Student: What surface does the binder cover on this target, an SRPBCC family protein from Roseobacteraceae?

The target is MELIAREDVEAPIERVFADMSNFDAIQRRALRRGALVERKDSLTEPGKGMTWEATVTFRGKERGLTIAMTEYAPPERMSFHSISGGLEADTTFELVALSKTSTRITMTTVLVPKTLSARLLVQSLKLGKTQLDKKFRKRMAGLATELENRLKNTA

The starting minibinder is DDDDDEEDDEEFKKKSKKIMKVIEKVVKEELKEAKEGGDDEEVLEEIKKEAKEFKKAAKEAFKDNKNYIEVMLALLEKFGFGPIFVFLFSFF

Modelled complex:
């Protein structure tokens, strides 16, 4: 099952990528929202193999998530593999410069079930795919707005 | 544009029946593949047990919730898959 969202932002591609790959700032924002995030690799530079373990609250329960970077190609692309129990996901961010001052961001996620329960869940999600797609696109639009605001305040 | 407010009782009840059919179809396929792959009876019984647990959880979720999105969130929480969706839908 695949989710795709696309947003255009008014900023140069290098600034957009730098903001999206500022993992220290991302981790601080996650902490302020109640997510505990711990780096688990010992890499000194961004790249394939960067790994995080996150503890998040979902519907009143604390649950774990492992995230690993699987591709890092500045300023155009980065990819992640996420694991929560028997459900996994592959997420890719692709950036295209539309001009010197405008960038298109495409976020693509593929759900990868590894257990029968996860397969059953993914097939069940398809019954609500239209609403799920709307929520995914709405979320991406919000992220794009937040990114533009951050870059505007630092330019 | 809040999808949670638009589903009526008839649509919700129809999805309750559809999810049970989806469960039955996936389980039938899983059992067929396991039998053709030469898996023993213990593997087949584990598939049936896991399917029964998911079906029970789905029935409880439909009983306890008013729309399909809330049912899906309850199932995500029940099976520990929610964190992926927190990051996908509340991502940074």
């Amino acid at each position: 099952m695949e989710l795709i969202a696309r947003e255009d932002v008014e900023a140069p591609i290098e600034r957009v990528f730098a903001d999206m790959s500022n993992f220290d700032a991302i981790q601080r924002r996650a902490l302020r929202r109640g997510a505990l995030v711990e780096r688990k690799d010992s890499l000194t530079e961004p790249g394939k193999g960067m790994t995080w373990e996150a503890t998040v609250t979902f519907r009143g329960k604390e649950r774990g998530l492992t995230i690993a970077m699987t591709e890092y190609a500045p300023p155009e692309r980065m990819s992640f593999h996420s694991i929560s129990g028997g459900l996994e996901a592959d997420t890719t961010f692709e950036l295209v410069a539309l001009s010197k001052t405008s960038t298109r961001i495409t976020m693509t996620t593929v759900l990868v079930p590894k257990t029968l329960s996860a397969r059953l869940l993914v097939q069940s999600l398809k019954l609500g795919k239209t609403q799920l797609d709307k929520k995914f696109r709405k979320r991406m639009a919000g992220l794009a707005t937040e990114l533009e605001n951050r870059l505007k305040n630092t330019a | 544009d809040d999808d949670d407010d638009e589903e009526d009782d008839e649509e919700f009840k129809k999805k309750s029946k559809k999810i049970m059919k989806v469960i039955e179809k996936v389980v039938k396929e899983e059992l067929k593949e396991a039998k053709e792959g030469g898996d023993d009876e213990e593997v087949l019984e584990e598939i049936k047990k896991e399917a029964k647990e998911f079906k029970k959880a789905a029935k409880e979720a439909f009983k306890d919730n008013k729309n399909y999105i809330e049912v899906m969130l309850a199932l995500l929480e029940k099976f520990g898959f929610g964190p992926i969706f927190v990051f996908l839908f509340s991502f940074f």

Tutor: It covers a leucine-rich helical stretch and neighbouring strands, a largely nonpolar surface edged with arginines and lysines. All structures and outcomes here are computed, not measured. Each candidate carries binder mutations and is compared with the template, the best design so far.

Student: What about p.Phe85Tyr + p.Ser90Gly? Phe85, in the fourth helix, touches target Leu125, and the backbone of loop residue Ser90 hydrogen-bonds to target Arg139.

Tutor: The pair is predicted to improve binding and becomes the template. Tyr85 lies against target Phe58, while Gly90 only grazes Arg139. Aromatic packing or a more flexible tail may help, but neither mutation can be credited alone.

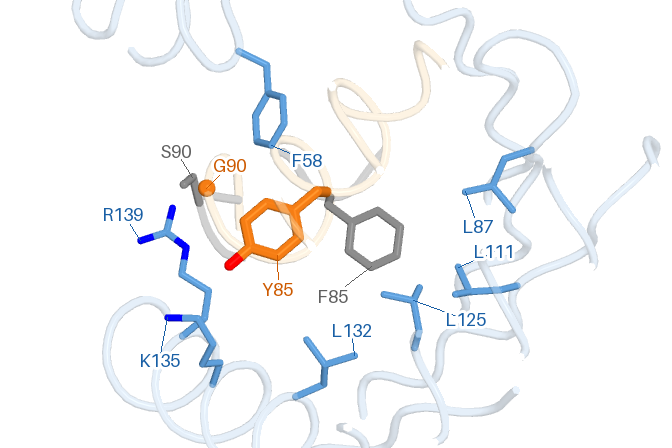
The p.Phe85Tyr + p.Ser90Gly sites with target Phe58, Leu125 and Arg139; old side chains are gray, new ones orange and target residues blue. Here and below, any dashes link polar atoms that lie close in one sampled model; the text follows the consensus of the predictions, so the two can differ.

Student: And p.Leu88Thr, where the fourth helix meets target Thr109?

Tutor: It ranks level with the template, which stays. Thr88 keeps that contact and adds target Phe136, so a smaller, more polar side chain seems to fit too.

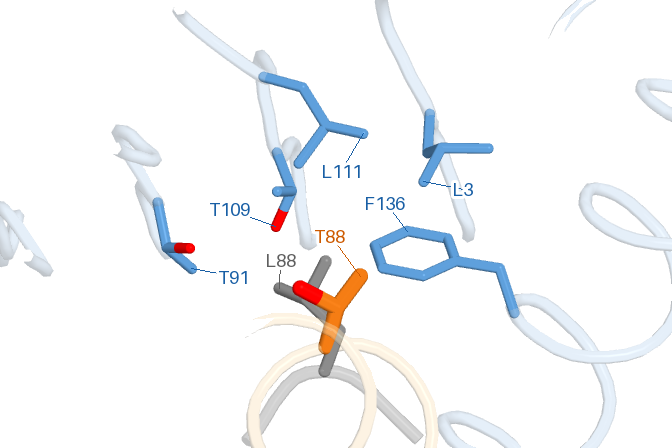
The p.Leu88Thr site with target Thr109 and Phe136.

Student: Take p.Val22Gly + p.Phe92Arg. Val22, in the first helix, rests on target Gln123, and terminal Phe92 brushes target Arg139.

Tutor: They are predicted to be tolerated, without gain, and are not kept. Gly22 hardly reaches Gln123 and Arg92 finds no steady partner, suggesting that neither original side chain is essential.

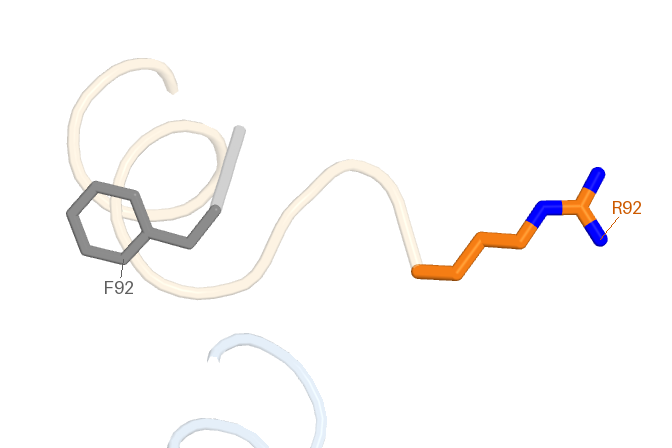
The p.Phe92Arg site, with the old binder overlaid on the new pose and no target residue close enough to draw.

Student: How about p.Asp5Glu + p.Glu33Met? Asp5, in the opening loop, forms a salt bridge with target Lys134; Glu33, in the first helix, skims target Arg119.

Tutor: The ranking is essentially unchanged, and so is the template. Neither new residue holds a steady target contact, so that peripheral salt bridge probably contributes little.

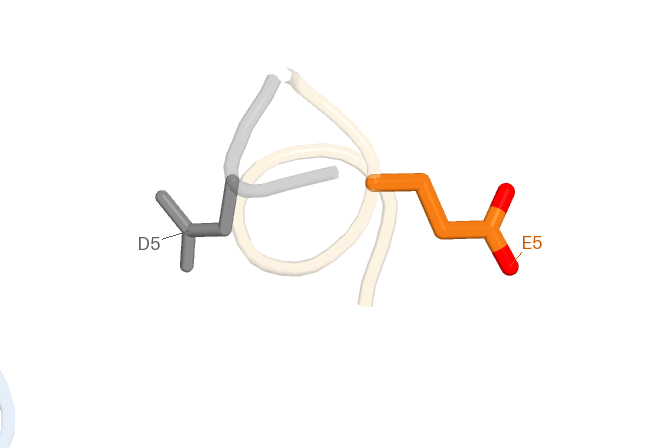
The p.Asp5Glu site, with the old binder overlaid on the new pose and no target residue near enough to show.

Student: Met72, in the third helix, sits against target Leu125, Gly128 and Leu132. What does p.Met72His do?

Tutor: It ranks far lower and is dropped. His72 hydrogen-bonds to target Ser124 and still touches Leu125, but loses Gly128 and Leu132. A rigid, polar ring probably cannot fill this greasy patch as flexible methionine does.

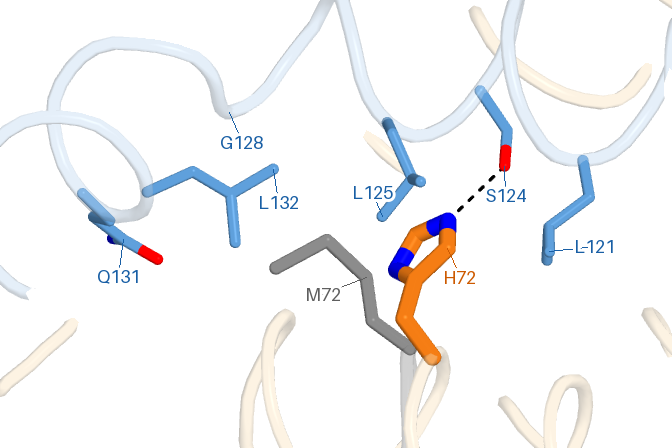
The p.Met72His site with target Ser124, Leu125, Gly128 and Leu132.

Student: And p.Gly80Thr, in the loop before the fourth helix, whose backbone hydrogen-bonds to target Ser84?

Tutor: That is expected to hurt, so glycine stays. Thr80 keeps the bond and adds contact with target Arg63, so the local contacts don't explain it. Perhaps the turn needs a backbone shape that branched threonine adopts poorly.

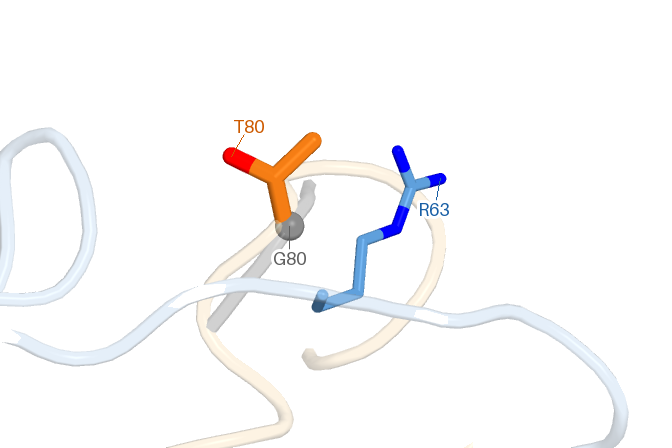
The p.Gly80Thr site with target Arg63.

Student: Consider p.Glu50Thr + p.Glu77Tyr. Glu50, in the second helix, touches target Leu116. Glu77, in the third, lies against target Phe58, Arg59 and Lys61, forming a salt bridge with the lysine.

Tutor: This candidate scores below the template and is set aside. Thr50 touches target Leu116 and Ser117, while Tyr77 retains only Phe58. Binder Glu70 also loses its salt bridge to target Arg59. Weaker charge pairing along this basic edge is a plausible cause, though the mutations are not separated.

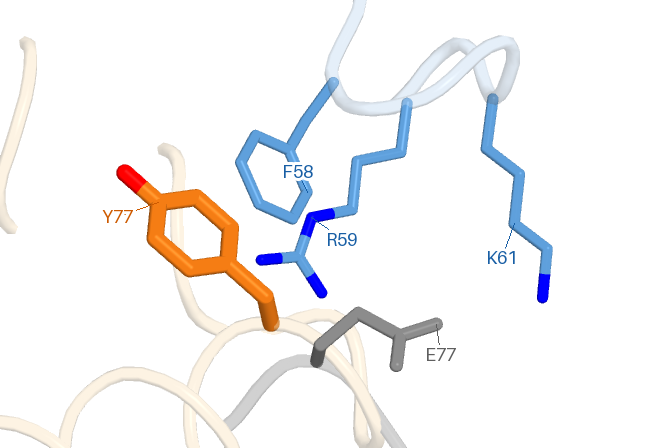
The p.Glu77Tyr site with target Phe58, Arg59 and Lys61.

Student: What about p.Leu75Phe? Leu75, in the third helix, is only just in reach of target Leu121.

Tutor: It is predicted to be severely damaging and is discarded. Phe75 presses on target Leu121 and Ser124, while binder Val26 loses target Gln123 and binder Ile84 loses target Ala89. The ring may be too bulky, nudging neighbouring helices out of place.

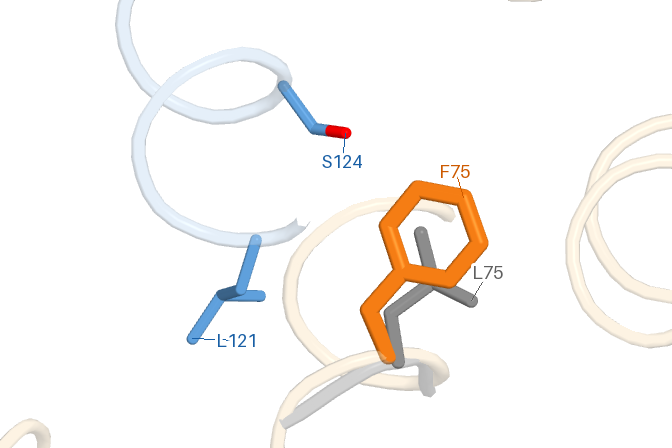
The p.Leu75Phe site with target Leu121 and Ser124.

Student: And p.Leu75Phe + p.Phe92Glu, replacing residues that lightly touch target Leu121 and Arg139, respectively?

Tutor: The pair ranks lower, though less drastically, and the template stands. Phe75 again meets target Leu121 and Ser124, with the same losses elsewhere, consistent with crowding. Glu92 has no steady partner, leaving the milder drop without a clear explanation.

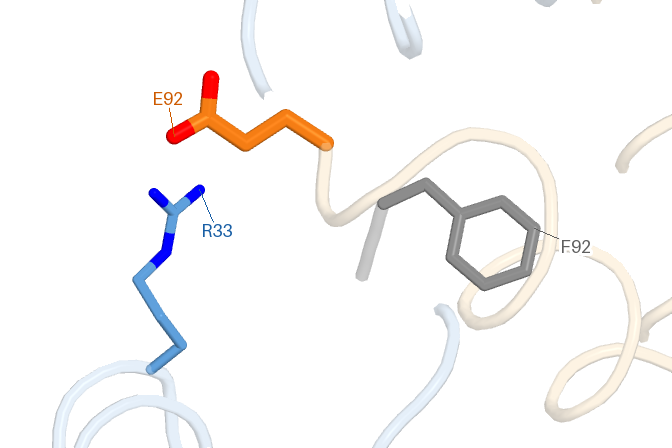
The p.Phe92Glu site with target Arg33, the old binder overlaid on the new pose.

Student: Phe81 starts the fourth helix and contacts target Gly86, Leu87, Ser117, Ala118 and Leu121. How does p.Phe81Ala fare?

Tutor: It is expected to help and becomes the template. Ala81 touches only target Leu87, but binder Leu76 now reaches target Leu125, and binder Glu50 regains hydrogen bonds to target Ser117. Removing the ring may let the binder settle better. Those bonds also appear in lower-ranking candidates, so they cannot be the whole explanation.

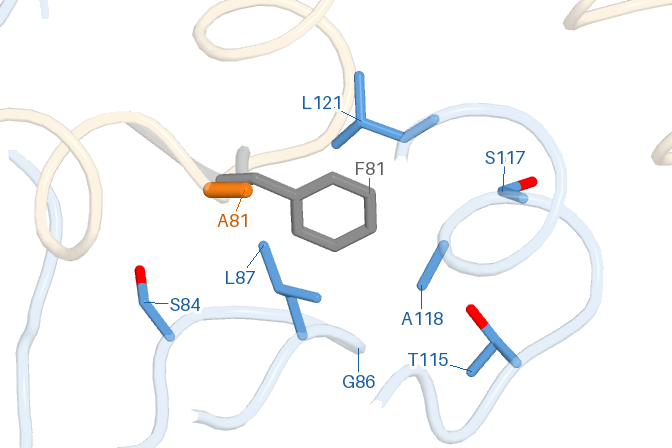
The p.Phe81Ala site with target Leu87, Ser117, Ala118 and Leu121.

Student: Take p.Val26Glu + p.Leu73Lys. Val26, in the first helix, touches target Leu120; Leu73, in the third, touches target Phe58 and Arg59.

Tutor: The predictions show no real change, so neither is adopted. Both keep their partners, probably through the nonpolar stems of their side chains, and Glu26 adds a salt bridge to target Arg119.

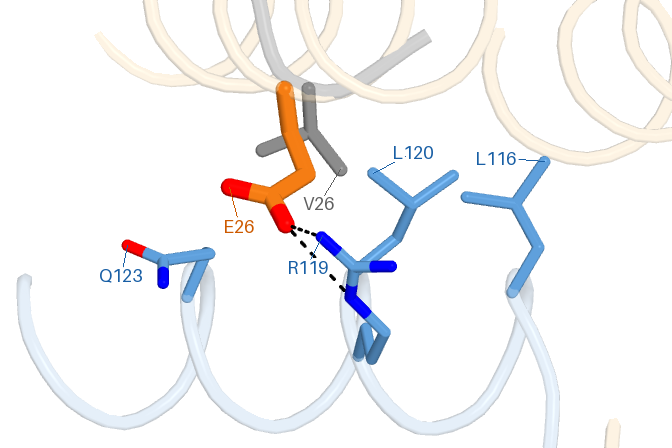
The p.Val26Glu site with target Arg119 and Leu120.

Student: What about p.Val22Ile, beside target Gln123?

Tutor: It scores alongside the template, which remains. Ile22 also reaches target Leu127, but with glycine tolerated earlier, size seems to matter little here.

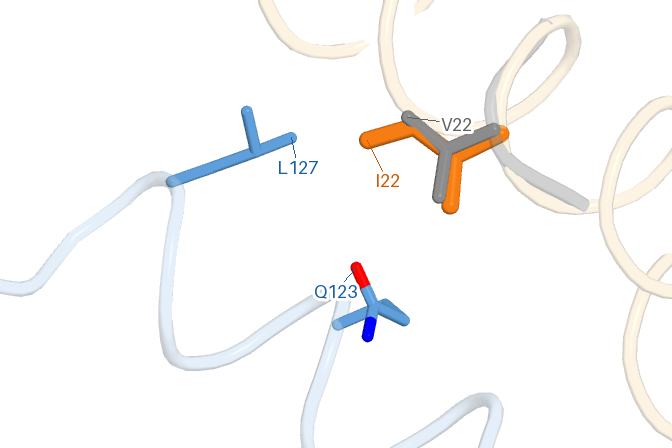
The p.Val22Ile site with target Gln123 and Leu127.

Student: And p.Val26Glu alone, where valine rests on target Leu120?

Tutor: It is predicted to be neutral and is left out. Glu26 touches target Leu120 and Gln123 and again pairs with Arg119. Exposure to water may make that salt bridge worth little.

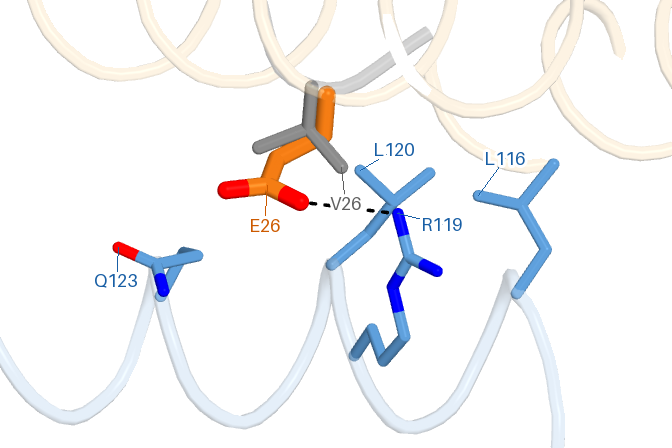
The p.Val26Glu site with target Arg119, Leu120 and Gln123.

Student: What does p.Leu88Thr do in this template, where leucine still touches target Thr109?

Tutor: Again the rank holds steady, and leucine stays. Thr88 meets target Thr109 and Phe136, perhaps offsetting the lost nonpolar bulk.

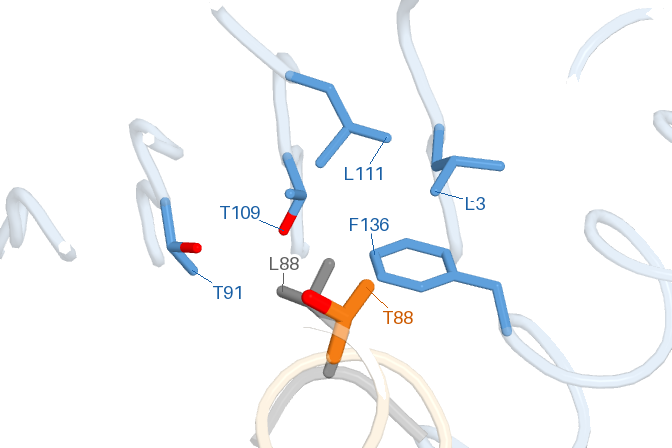
The p.Leu88Thr site in the Ala81 template, with target Thr109 and Phe136.

Student: And p.Ile69Thr, where the third helix lies against target Gln131 and Lys135?

Tutor: It is expected to make little difference and is not carried forward. Thr69 scarcely reaches either residue, suggesting that packing on these polar side chains is dispensable.

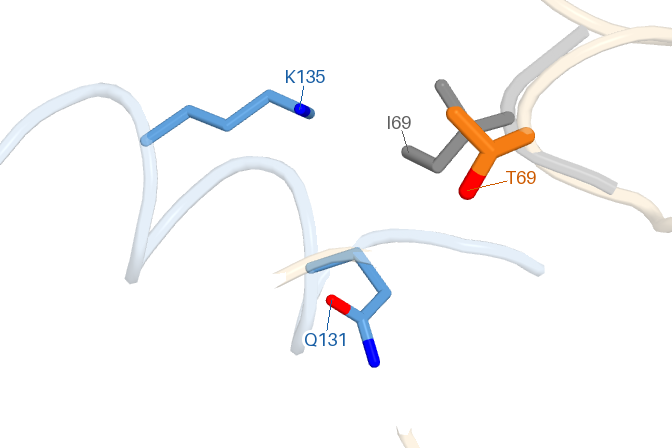
The p.Ile69Thr site with target Gln131 and Lys135.

Student: Which design is best overall?

Tutor: The one carrying p.Phe81Ala + p.Phe85Tyr + p.Ser90Gly. It ranks above the start, with a confidently predicted interface.

Its sequence is DDDDDEEDDEEFKKKSKKIMKVIEKVVKEELKEAKEGGDDEEVLEEIKKEAKEFKKAAKEAFKDNKNYIEVMLALLEKFGAGPIYVFLFGFF

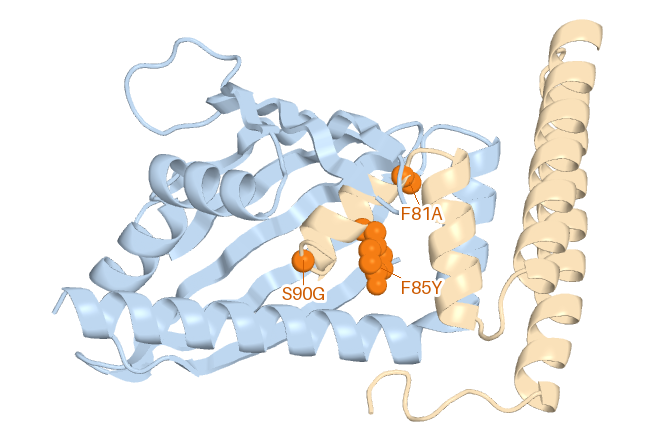
The final complex, with the target pale blue, the binder pale orange and side chains that differ from the start as orange spheres.

Student: What does this target want from a binder?

Tutor: The predictions favor a nonpolar core. Binder Phe54, Met72 and Leu76 cover the target's helical leucines, while Pro83, Ile84, Val86 and Phe87 lie on its strands; of these, only Met72 is probed by mutation. They also favor a small residue at binder position 81, glycine at 80, Tyr85 together with Gly90, and probably acidic residues such as Glu77 facing the basic edge. Binder positions 22, 26, 69, 88 and 92 appear forgiving.

They disfavor histidine at 72, threonine at 80, bulky rings at 75 or 81, and the Thr50 and Tyr77 pair. Extra contacts alone do not earn a higher rank; fit in the core seems to matter more.